# Reading a nanobody interface one substitution at a time

The target is the cyanophage outer membrane protein-like beta-barrel domain-containing protein.

Target sequence: MIKVLAVAVSGVLAGSAAWAGPYVNVENNAGYSGGDYLGATTDFHVGFEGAQDVYSYYVQGGPAYSSPQGEDGEFELSGKIGGNVQATDQFGVYGELSFITADEDPSVGSKIGVKYSF

Starting nanobody, numbered sequentially along the chain: QVQLQESGGGLVQPGGSLRLSCAASGSDFEKYLFGWYRQAPGKQREQVATINTAGYTGYADSVKGRFTISRDNAKNTVYLQMNSLKPEDTAVYYCNAILVRGPGDFDNSWGQGTQVTVSS

The two are predicted to dock like this:
Amino acid sequence: MIKVLAVAVSGVLAGSAAWAGPYVNVENNAGYSGGDYLGATTDFHVGFEGAQDVYSYYVQGGPAYSSPQGEDGEFELSGKIGGNVQATDQFGVYGELSFITADEDPSVGSKIGVKYSF
Amino acid sequence: QVQLQESGGGLVQPGGSLRLSCAASGSDFEKYLFGWYRQAPGKQREQVATINTAGYTGYADSVKGRFTISRDNAKNTVYLQMNSLKPEDTAVYYCNAILVRGPGDFDNSWGQGTQVTVSS
């Protein structure tokens, strides 16, 4: 499954990736509820990003250190792919798919949104 | 949002050189991808060169070996060095900046353009 996902992501971006470039990204995402800390995930990713005309995209993945509140941290694998389309000068549409591994099944997330710029 | 101002365009003879500059105002310059695009009369706008956040570059086949994109994060400026210019390079050249990280944290800004004319 992870191999199939990585191949599919690479295949989708290969057609528009002639001028795409690599990058690295280290990011900590912490969670809180009512001010109470819930835990954090630190991603250590390599990725590719590119833009053409009104389109932009990114794909990244790598190790993730997951440290839930009150538990020992563990290393997982995580990744995400996302993109944006600037439909007009003021209106953009974006989406992202993401995953992080876990004991049984990976957690998968998706986001779709719009942004109006005044 | 980043605001972009191009400069450096003008009239040049075939075989000549020009250097375009794109000054960016706003925060987070280092997080943007930049590109140069051009549009000739009656034609669609085409991508000429791109540079990502890590400095990795890409070029259209028609300009490879003649044009060089670069960025100076200290001066918040992107450059397009154009050498061995041809009449076919005549166009309005636009600077484009795109922030691509994270949902809802994106920006796609364009400059007003600078005219480049290659004519004998």
């Amino acid at each position: 499954m992870i191999k199939v996902l990585a191949v599919a992501v690479s295949g989708v971006l290969a057609g528009s990736a002639a001028w795409a470039g690599p990058y690295v990204n280290v990011e900590n995402n912490a969670g809180y509820s009512g001010g109470d800390y819930l835990g954090a995930t630190t991603d250590f990713h390599v990725g590719f990003e590119g833009a053409q005309d009104v389109y932009s995209y990114y794909v990244q993945g790598g190790p993730a250190y997951s440290s839930p509140q009150g538990e020992d941290g563990e290393f997982e694998l995580s990744g995400k792919i996302g993109g944006n389309v600037q439909a007009t000068d003021q209106f953009g549409v974006y989406g992202e798919l993401s995953f992080i591994t876990a004991d049984e099944d990976p957690s998968v997330g998706s986001k779709i949104g719009v942004k109006y710029s005044f | 949002q980043v605001q972009l101002q191009e400069s450096g365009g003008g009239l040049v003879q075939p075989g000549g050189s020009l250097r375009l500059s794109c000054a960016a105002s706003g925060s987070d310059f280092e997080k943007y991808l930049f590109g140069w695009y051009r549009q000739a009369p009656g034609k669609q706008r085409e991508q000429v060169a791109t540079i990502n956040t890590a400095g990795y570059t890409g070029y259209a086949d028609s300009v490879k070996g003649r044009f060089t994109i670069s960025r100076d994060n200290a001066k918040n400026t992107v450059y397009l060095q154009m050498n061995s210019l041809k009449p076919e390079d005549t166009a309005v050249y636009y600077c484009n900046a795109i922030l691509v990280r994270g949902p809802g944290d994106f920006d796609n800004s364009w400059g007003q353009g600078t005219q480049v004319t290659v004519s004998s």

The structures here were generated by a model and the effects on binding were predicted from them by computation; nothing was measured.

1. Arg101 to Val and Phe106 to His, both in CDR3, were tried together on the starting design, and the pair ranked lower. Arg101 had formed a salt bridge with the target's Glu49 and lain against its Tyr23. Phe106 had been buried among the target's Asn84, Gln86, Gly92 and Lys115, with its backbone hydrogen-bonded to Lys115. The model could not place either replacement reliably. Valine has no charge to offer Glu49, which may be part of the reason, but the pair cannot be split. The starting design remained the incumbent.

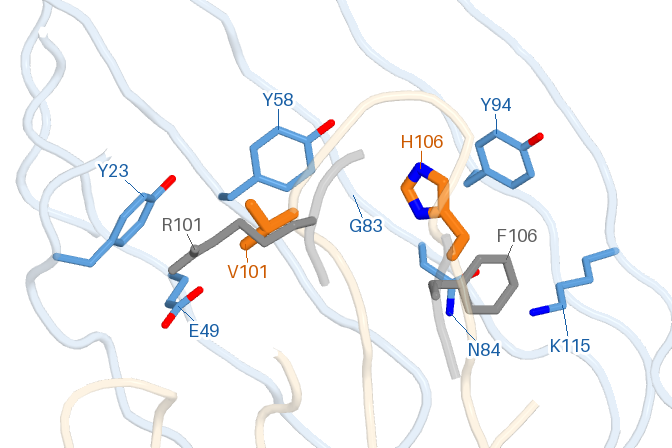
Arg101 to Val and Phe106 to His near the target's Tyr23, Glu49, Asn84 and Lys115, with old side chains in gray, new ones in orange and target residues in blue. Dashes in these pictures mark polar contacts in a single prediction; the description keeps to bonds found in a majority of the models.

2. Gly104 to Pro, in CDR3, was a single substitution, and it ranked higher. Gly104 had offered only a backbone hydrogen bond to the target's Lys115. That bond was gone, and Pro104 rested against the target's Tyr94 instead. Nearby, the binder's Val100 picked up contact with Tyr57 and a backbone hydrogen bond to Asn84. A plausible reading is that proline gave this spot a nonpolar surface to set against an aromatic ring, where glycine had no side chain at all. The design with Pro104 became the incumbent.

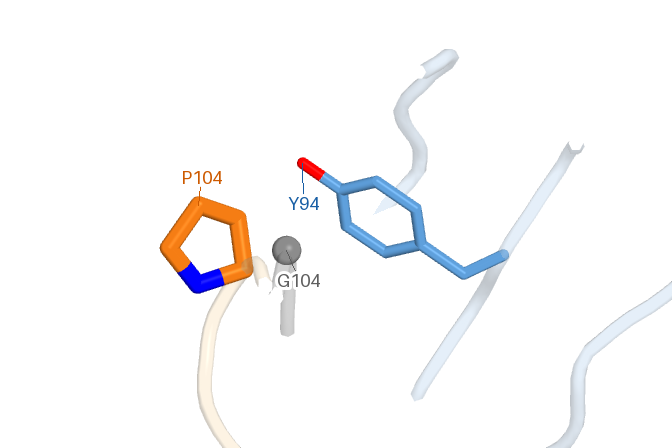
Gly104 to Pro beside the target's Tyr94.

3. Arg101 to Tyr and Asn108 to Tyr, again both in CDR3, scored below the incumbent. Arg101 had paired with the target's Glu49 and touched Tyr23 and Tyr58; Tyr101 kept only faint contact with that neighborhood. Tyr108 did what Asn108 had done, with its side chain hydrogen-bonded to the backbone of the target's Asp53 and resting on Gln86. Pro104 lost its contact with Tyr94, and Val100 lost both of its recent gains. Tyrosine is neutral, so the lost charge pairing probably mattered, though the two substitutions were not tested apart. The incumbent stood.

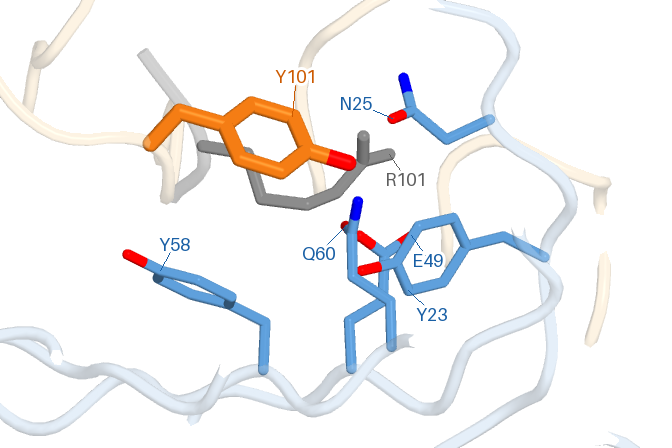
Arg101 to Tyr near the target's Tyr23, Glu49 and Tyr58.

4. Thr53 to Tyr in CDR2 came together with Pro104 to Arg in CDR3, and predicted binding was far weaker. Thr53 had made two hydrogen bonds to the target's Glu49, one from its backbone and one from its side chain, while Pro104 had sat on Tyr94. Neither new residue settled into a dependable position in the model. Tyrosine is much larger than threonine, so crowding next to Glu49 is possible, but the contacts do not show which substitution did more harm. The incumbent was kept.

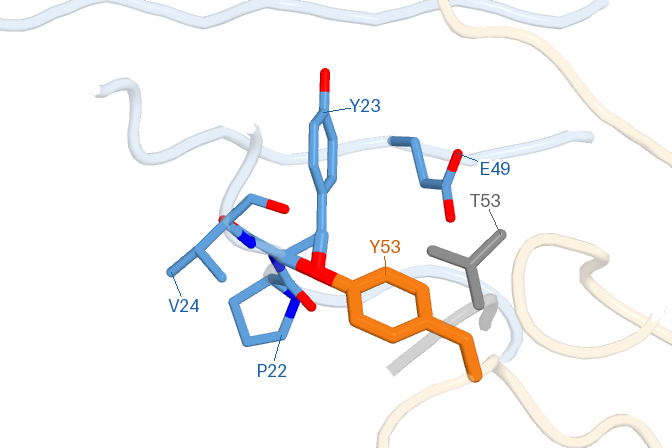
Thr53 to Tyr near the target's Pro22, Tyr23 and Glu49.

5. Thr50 to Phe and Tyr56 to Phe, both in CDR2, improved the modelled interface by a large margin. Thr50 had made only slight contact with the target's Trp19, whereas Phe50 lay firmly against Trp19 and Ala20. Phe56 stayed on Pro22 but gave up the old contact with Gly21. There were losses too: the binder's Arg45 dropped a salt bridge with Asp53, and Gln47 dropped a hydrogen bond to the backbone of Ala51. A larger nonpolar surface facing Trp19 is the likeliest source of the gain, although this step alone cannot divide the credit. The doubly substituted design became the incumbent.

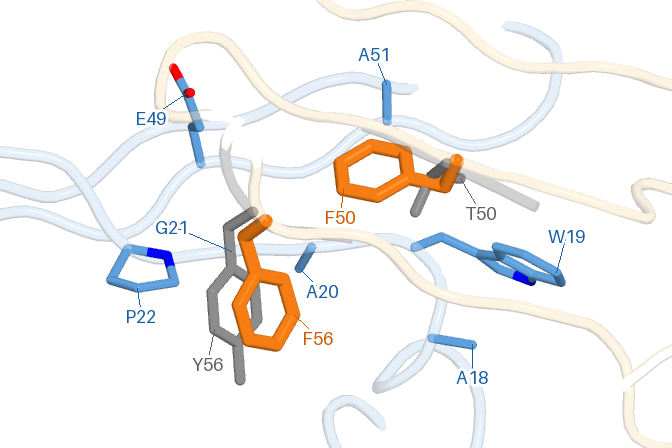
Thr50 to Phe and Tyr56 to Phe near the target's Trp19, Ala20 and Pro22.

6. Leu99 to Ser and Arg101 to Trp, in CDR3, ranked lower than the incumbent. Leu99 had only grazed the target's Asn84, and Ser99 had no lasting contact. Trp101 lay against Tyr23 and Asn25 and hydrogen-bonded to Glu49, but it could not replace arginine's salt bridge there. The binder's Arg45 regained its salt bridge with Asp53, which did not make up the difference. Losing the positive charge beside Glu49 again looks like a reasonable explanation, with Leu99's share unknown. The incumbent was unchanged.

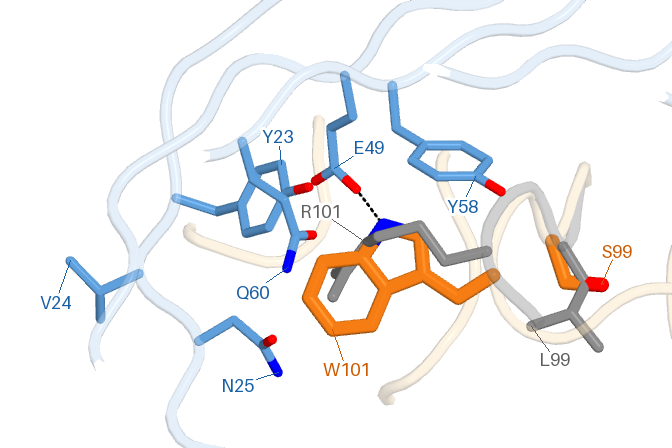
Arg101 to Trp and Leu99 to Ser, with the target's Tyr23, Asn25 and Glu49.

7. Phe50 to Thr and Asn52 to Val, both in CDR2, left the predicted effect strongly negative. Thr50 still touched the target's Trp19 but no longer reached Ala20. Asn52 had used its side chain to hydrogen-bond to the backbone of Gly21 and Pro22 and to Glu49; Val52 merely rested on Ala20 and Gly21. Valine's side chain cannot hydrogen-bond, so that network was bound to go, and this may account for much of the drop. With Phe50 removed in the same step, the shares stay uncertain. The incumbent carried on.

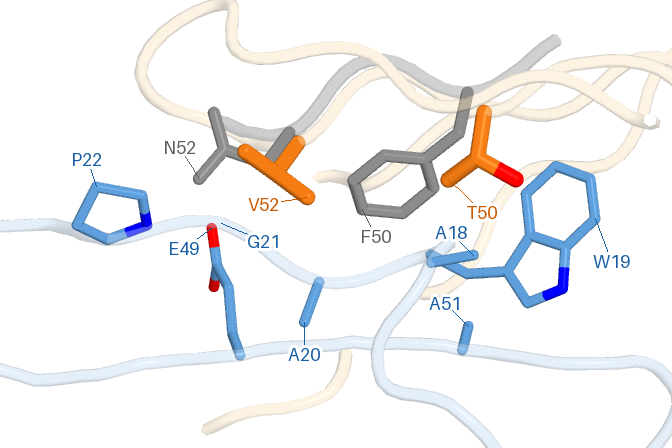
Asn52 to Val and Phe50 to Thr near the target's Trp19, Gly21, Pro22 and Glu49.

8. Phe56 to Ser in CDR2 and Val100 to Tyr in CDR3 scored far below the incumbent. Ser56 made only weak contact with the target's Gly21 and Pro22. Tyr100 exchanged Val100's place on Ser56 and its backbone hydrogen bond to Asn84 for contacts with Glu49 and Tyr58. Around it, Asn52 lost its hydrogen bond to Glu49 and Arg101 its contact with Tyr58. The bulk of Tyr100 may have disturbed these neighbors, but the small, polar Ser56 could be just as much to blame. The incumbent held its place.

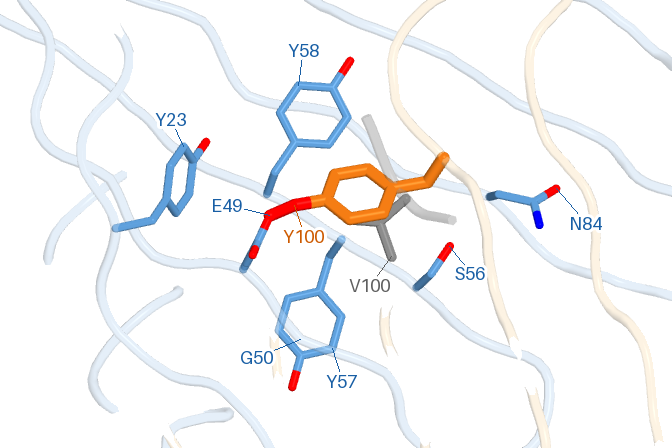
Val100 to Tyr near the target's Glu49, Ser56, Tyr58 and Asn84.

9. Tyr59 to Thr, at the end of CDR2, and Pro103 to Val, in CDR3, made next to no difference to predicted binding. Tyr59 had brushed the target's Ala18 and Trp19, and Thr59 only Trp19. Val103 held on to Tyr94 as Pro103 had and added Lys111, while the neighboring Pro104 lost a backbone hydrogen bond to Lys115. One nonpolar residue replacing another at 103 probably explains the small effect there. The incumbent was retained.

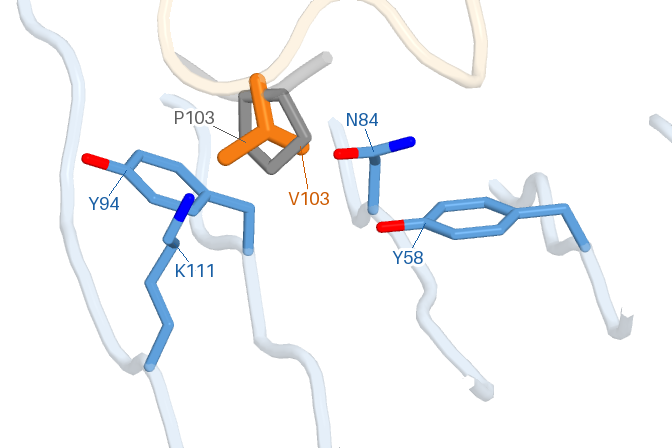
Pro103 to Val near the target's Tyr94 and Lys111.

10. Val100 to Thr, in CDR3, was tried alone and ranked level with the incumbent. Val100 had rested on the target's Ser56, with its backbone hydrogen-bonded to Asn84. Thr100 kept the backbone bond and added side-chain hydrogen bonds to Ser56 and Asn84. The two residues are similar in size, which fits the lack of change, but the contacts do not explain why the extra bonds brought no gain. Val100 stayed in the incumbent.

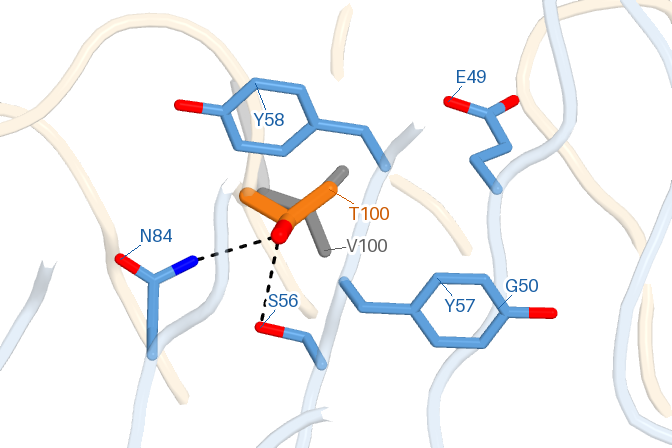
Val100 to Thr near the target's Ser56 and Asn84.

11. Phe50 to Ser, in CDR2, was also made alone, and predicted binding was weaker. Phe50 had covered the target's Trp19 and Ala20; Ser50 scarcely met Trp19. Two contacts with the target returned, Arg45's salt bridge with Asp53 and Gln47's hydrogen bond to the backbone of Ala51, while Asn52 lost its bond to Glu49. Serine is small and polar, so it probably leaves the nonpolar face of Trp19 poorly covered. The incumbent kept Phe50.

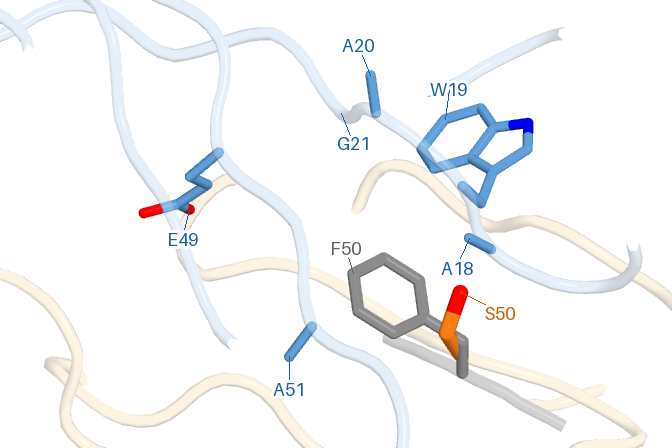
Phe50 to Ser near the target's Trp19 and Ala20.

12. Ala54 to Ile and Phe56 to Arg, in CDR2, caused a large deterioration in the modelled interface. Ala54 and its replacement both made only marginal contact with the target. Arg56 still lay on Pro22, as Phe56 had, yet the binder's Asn52 lost its hydrogen bond to the backbone of Gly21. One possibility is that a charged side chain suits the nonpolar Pro22 poorly; the bulkier Ile54 may also have contributed. The incumbent was not replaced.

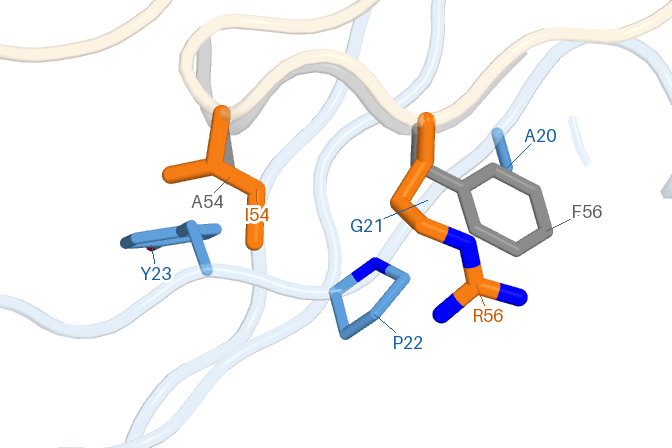
Phe56 to Arg and Ala54 to Ile near the target's Gly21, Pro22 and Tyr23.

13. Tyr59 to Trp, beside CDR2's end, and Asn108 to Gly, in CDR3, ranked below the incumbent. Trp59 touched the target's Ala18 and Trp19 as lightly as Tyr59 had. Gly108 lost everything Asn108 had provided: the side-chain hydrogen bond to the backbone of Asp53 and the contact with Gln86. Phe106 also lost its contact with Asn84 and its backbone bond to Lys115. Since glycine has no side chain to make Asn108's contacts, that substitution is the more likely cause. The incumbent stayed in place.

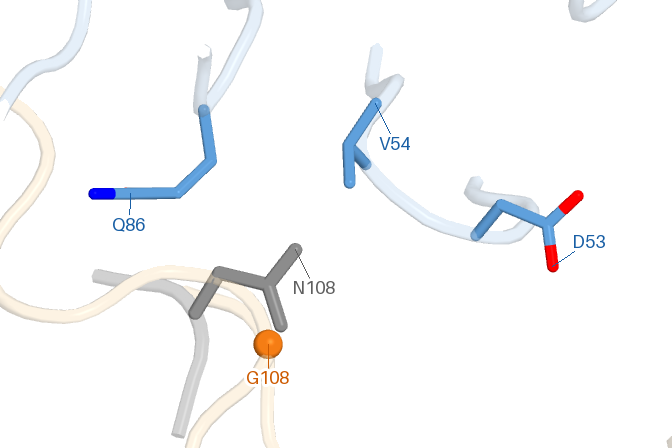
Asn108 to Gly near the target's Asp53 and Gln86.

14. Phe56 to Glu in CDR2 and Phe106 to Glu in CDR3 had a strongly negative predicted effect. Phe56 had covered the target's Pro22, and Phe106 had sat among Asn84, Gly92 and Tyr94 with its backbone bonded to Lys115. The model gave neither glutamate a trustworthy position. Charged side chains probably fare badly in places where phenylalanine had been making nonpolar contact, even with Lys115 close to 106. The incumbent was left as it was.

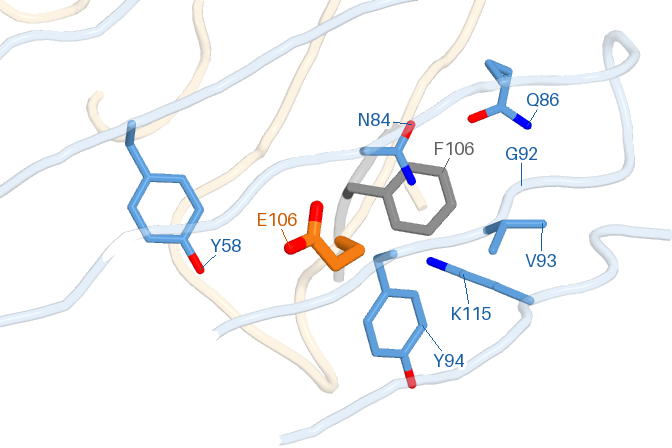
Phe106 to Glu near the target's Asn84, Tyr94 and Lys115.

15. Phe50 to Tyr in CDR2 and Phe106 to Tyr in CDR3 ranked much lower. Tyr50 kept the target's Trp19 and hydrogen-bonded to the backbone of Glu49, but lost Ala20. Tyr106 gained a hydrogen bond to Gln86 while losing Gly92 and Tyr94. Elsewhere, Asn52 lost its bond to Glu49 and Asn108 its bond to the backbone of Asp53. The added hydroxyl groups may have shifted both rings, at the expense of neighboring contacts. The incumbent remained.

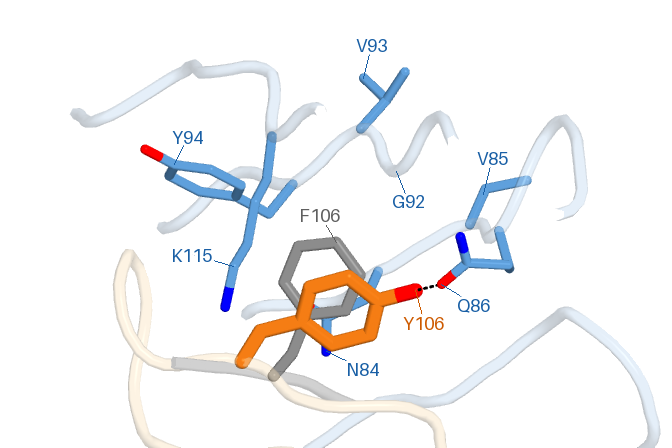
Phe106 to Tyr near the target's Asn84, Gln86, Gly92 and Tyr94.

16. Ile98 to Val and Phe106 to Ile, both in CDR3, ranked higher than the incumbent. Val98 stayed on the target's Ala51, as Ile98 had. Ile106 kept Asn84, Gly92, Tyr94 and the backbone bond to Lys115, and added side-chain contact with Lys115. The binder's Arg45 regained its salt bridge with Asp53, and Pro103 reached Lys111. Ile106 is nonpolar like phenylalanine but differently shaped, and may simply fit better; the pair was not separated. This design became the incumbent.

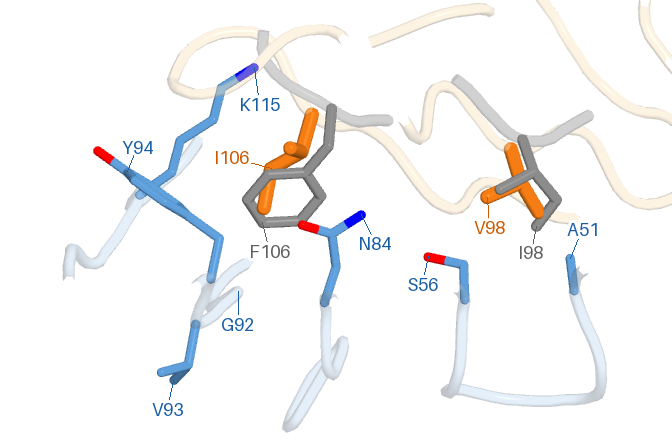
Phe106 to Ile and Ile98 to Val near the target's Ala51, Asn84, Tyr94 and Lys115.

17. Phe50 to Thr in CDR2 and Asn108 to Pro in CDR3 scored far below the incumbent. Thr50 kept the target's Trp19 but lost Ala20 and Gly50. Pro108 still rested on Gln86, without the side-chain hydrogen bond to the backbone of Asp53. Asn52 lost its bond to Glu49, and Pro103 its contact with Tyr94. Proline's side chain cannot hydrogen-bond, and threonine covers less nonpolar surface than phenylalanine, so both changes plausibly hurt. The incumbent did not change.

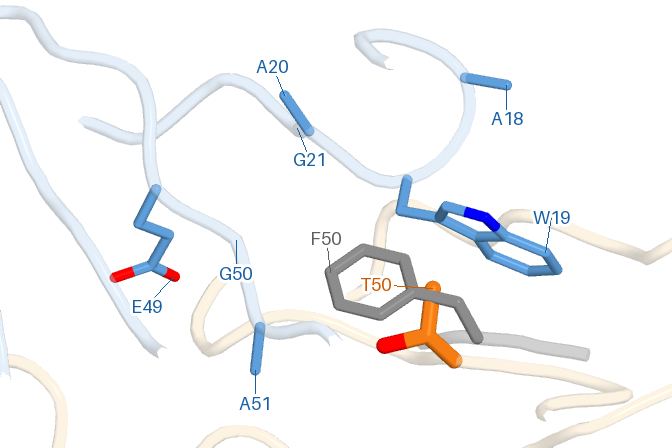
Phe50 to Thr near the target's Trp19, Ala20 and Gly50.

The best design overall is therefore the one from step 16, which ranked far above the start in predicted binding. It carries Phe50, Phe56, Val98, Pro104 and Ile106.

Final sequence: QVQLQESGGGLVQPGGSLRLSCAASGSDFEKYLFGWYRQAPGKQREQVAFINTAGFTGYADSVKGRFTISRDNAKNTVYLQMNSLKPEDTAVYYCNAVLVRGPPDIDNSWGQGTQVTVSS

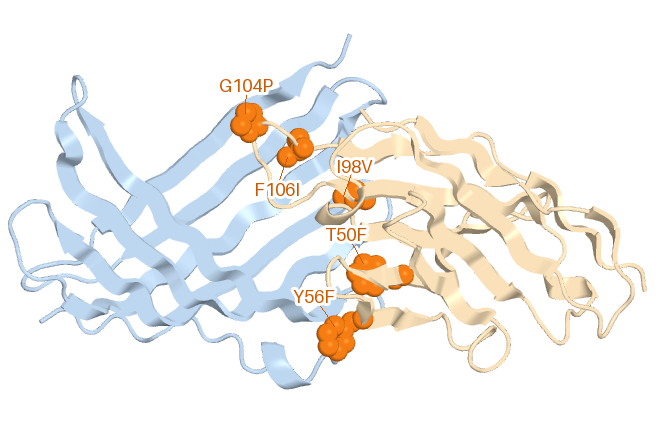
The whole modelled complex, with the target in pale blue, the binder in pale orange and the side chains that differ from the start as orange spheres.

What this target wants, as far as the predictions go, is a mix of nonpolar cover and a few well-placed polar contacts. At position 50 they favor phenylalanine against the target's Trp19 and Ala20: serine alone weakened predicted binding, and threonine and tyrosine appeared only in pairs that fell. Phenylalanine is also favored at 56, by Pro22, where serine, arginine and glutamate all belonged to much weaker pairs. Position 106 seems to want a nonpolar side chain, with isoleucine ahead of phenylalanine in a paired test, and histidine, glutamate and tyrosine best avoided. Proline at 104, facing Tyr94, was favored on its own.

The polar positions deserve equal care. Arg101 should probably keep its charge for Glu49, since valine, tyrosine and tryptophan all came in weaker pairs. Asn52 and Thr53, which also bond to Glu49, and Asn108, which reaches the backbone of Asp53, look worth keeping, though their replacements were never tested alone. Position 100 tolerates valine or threonine, while tyrosine is doubtful. Positions 59 and 103 look more forgiving: threonine and valine there, made together, changed little.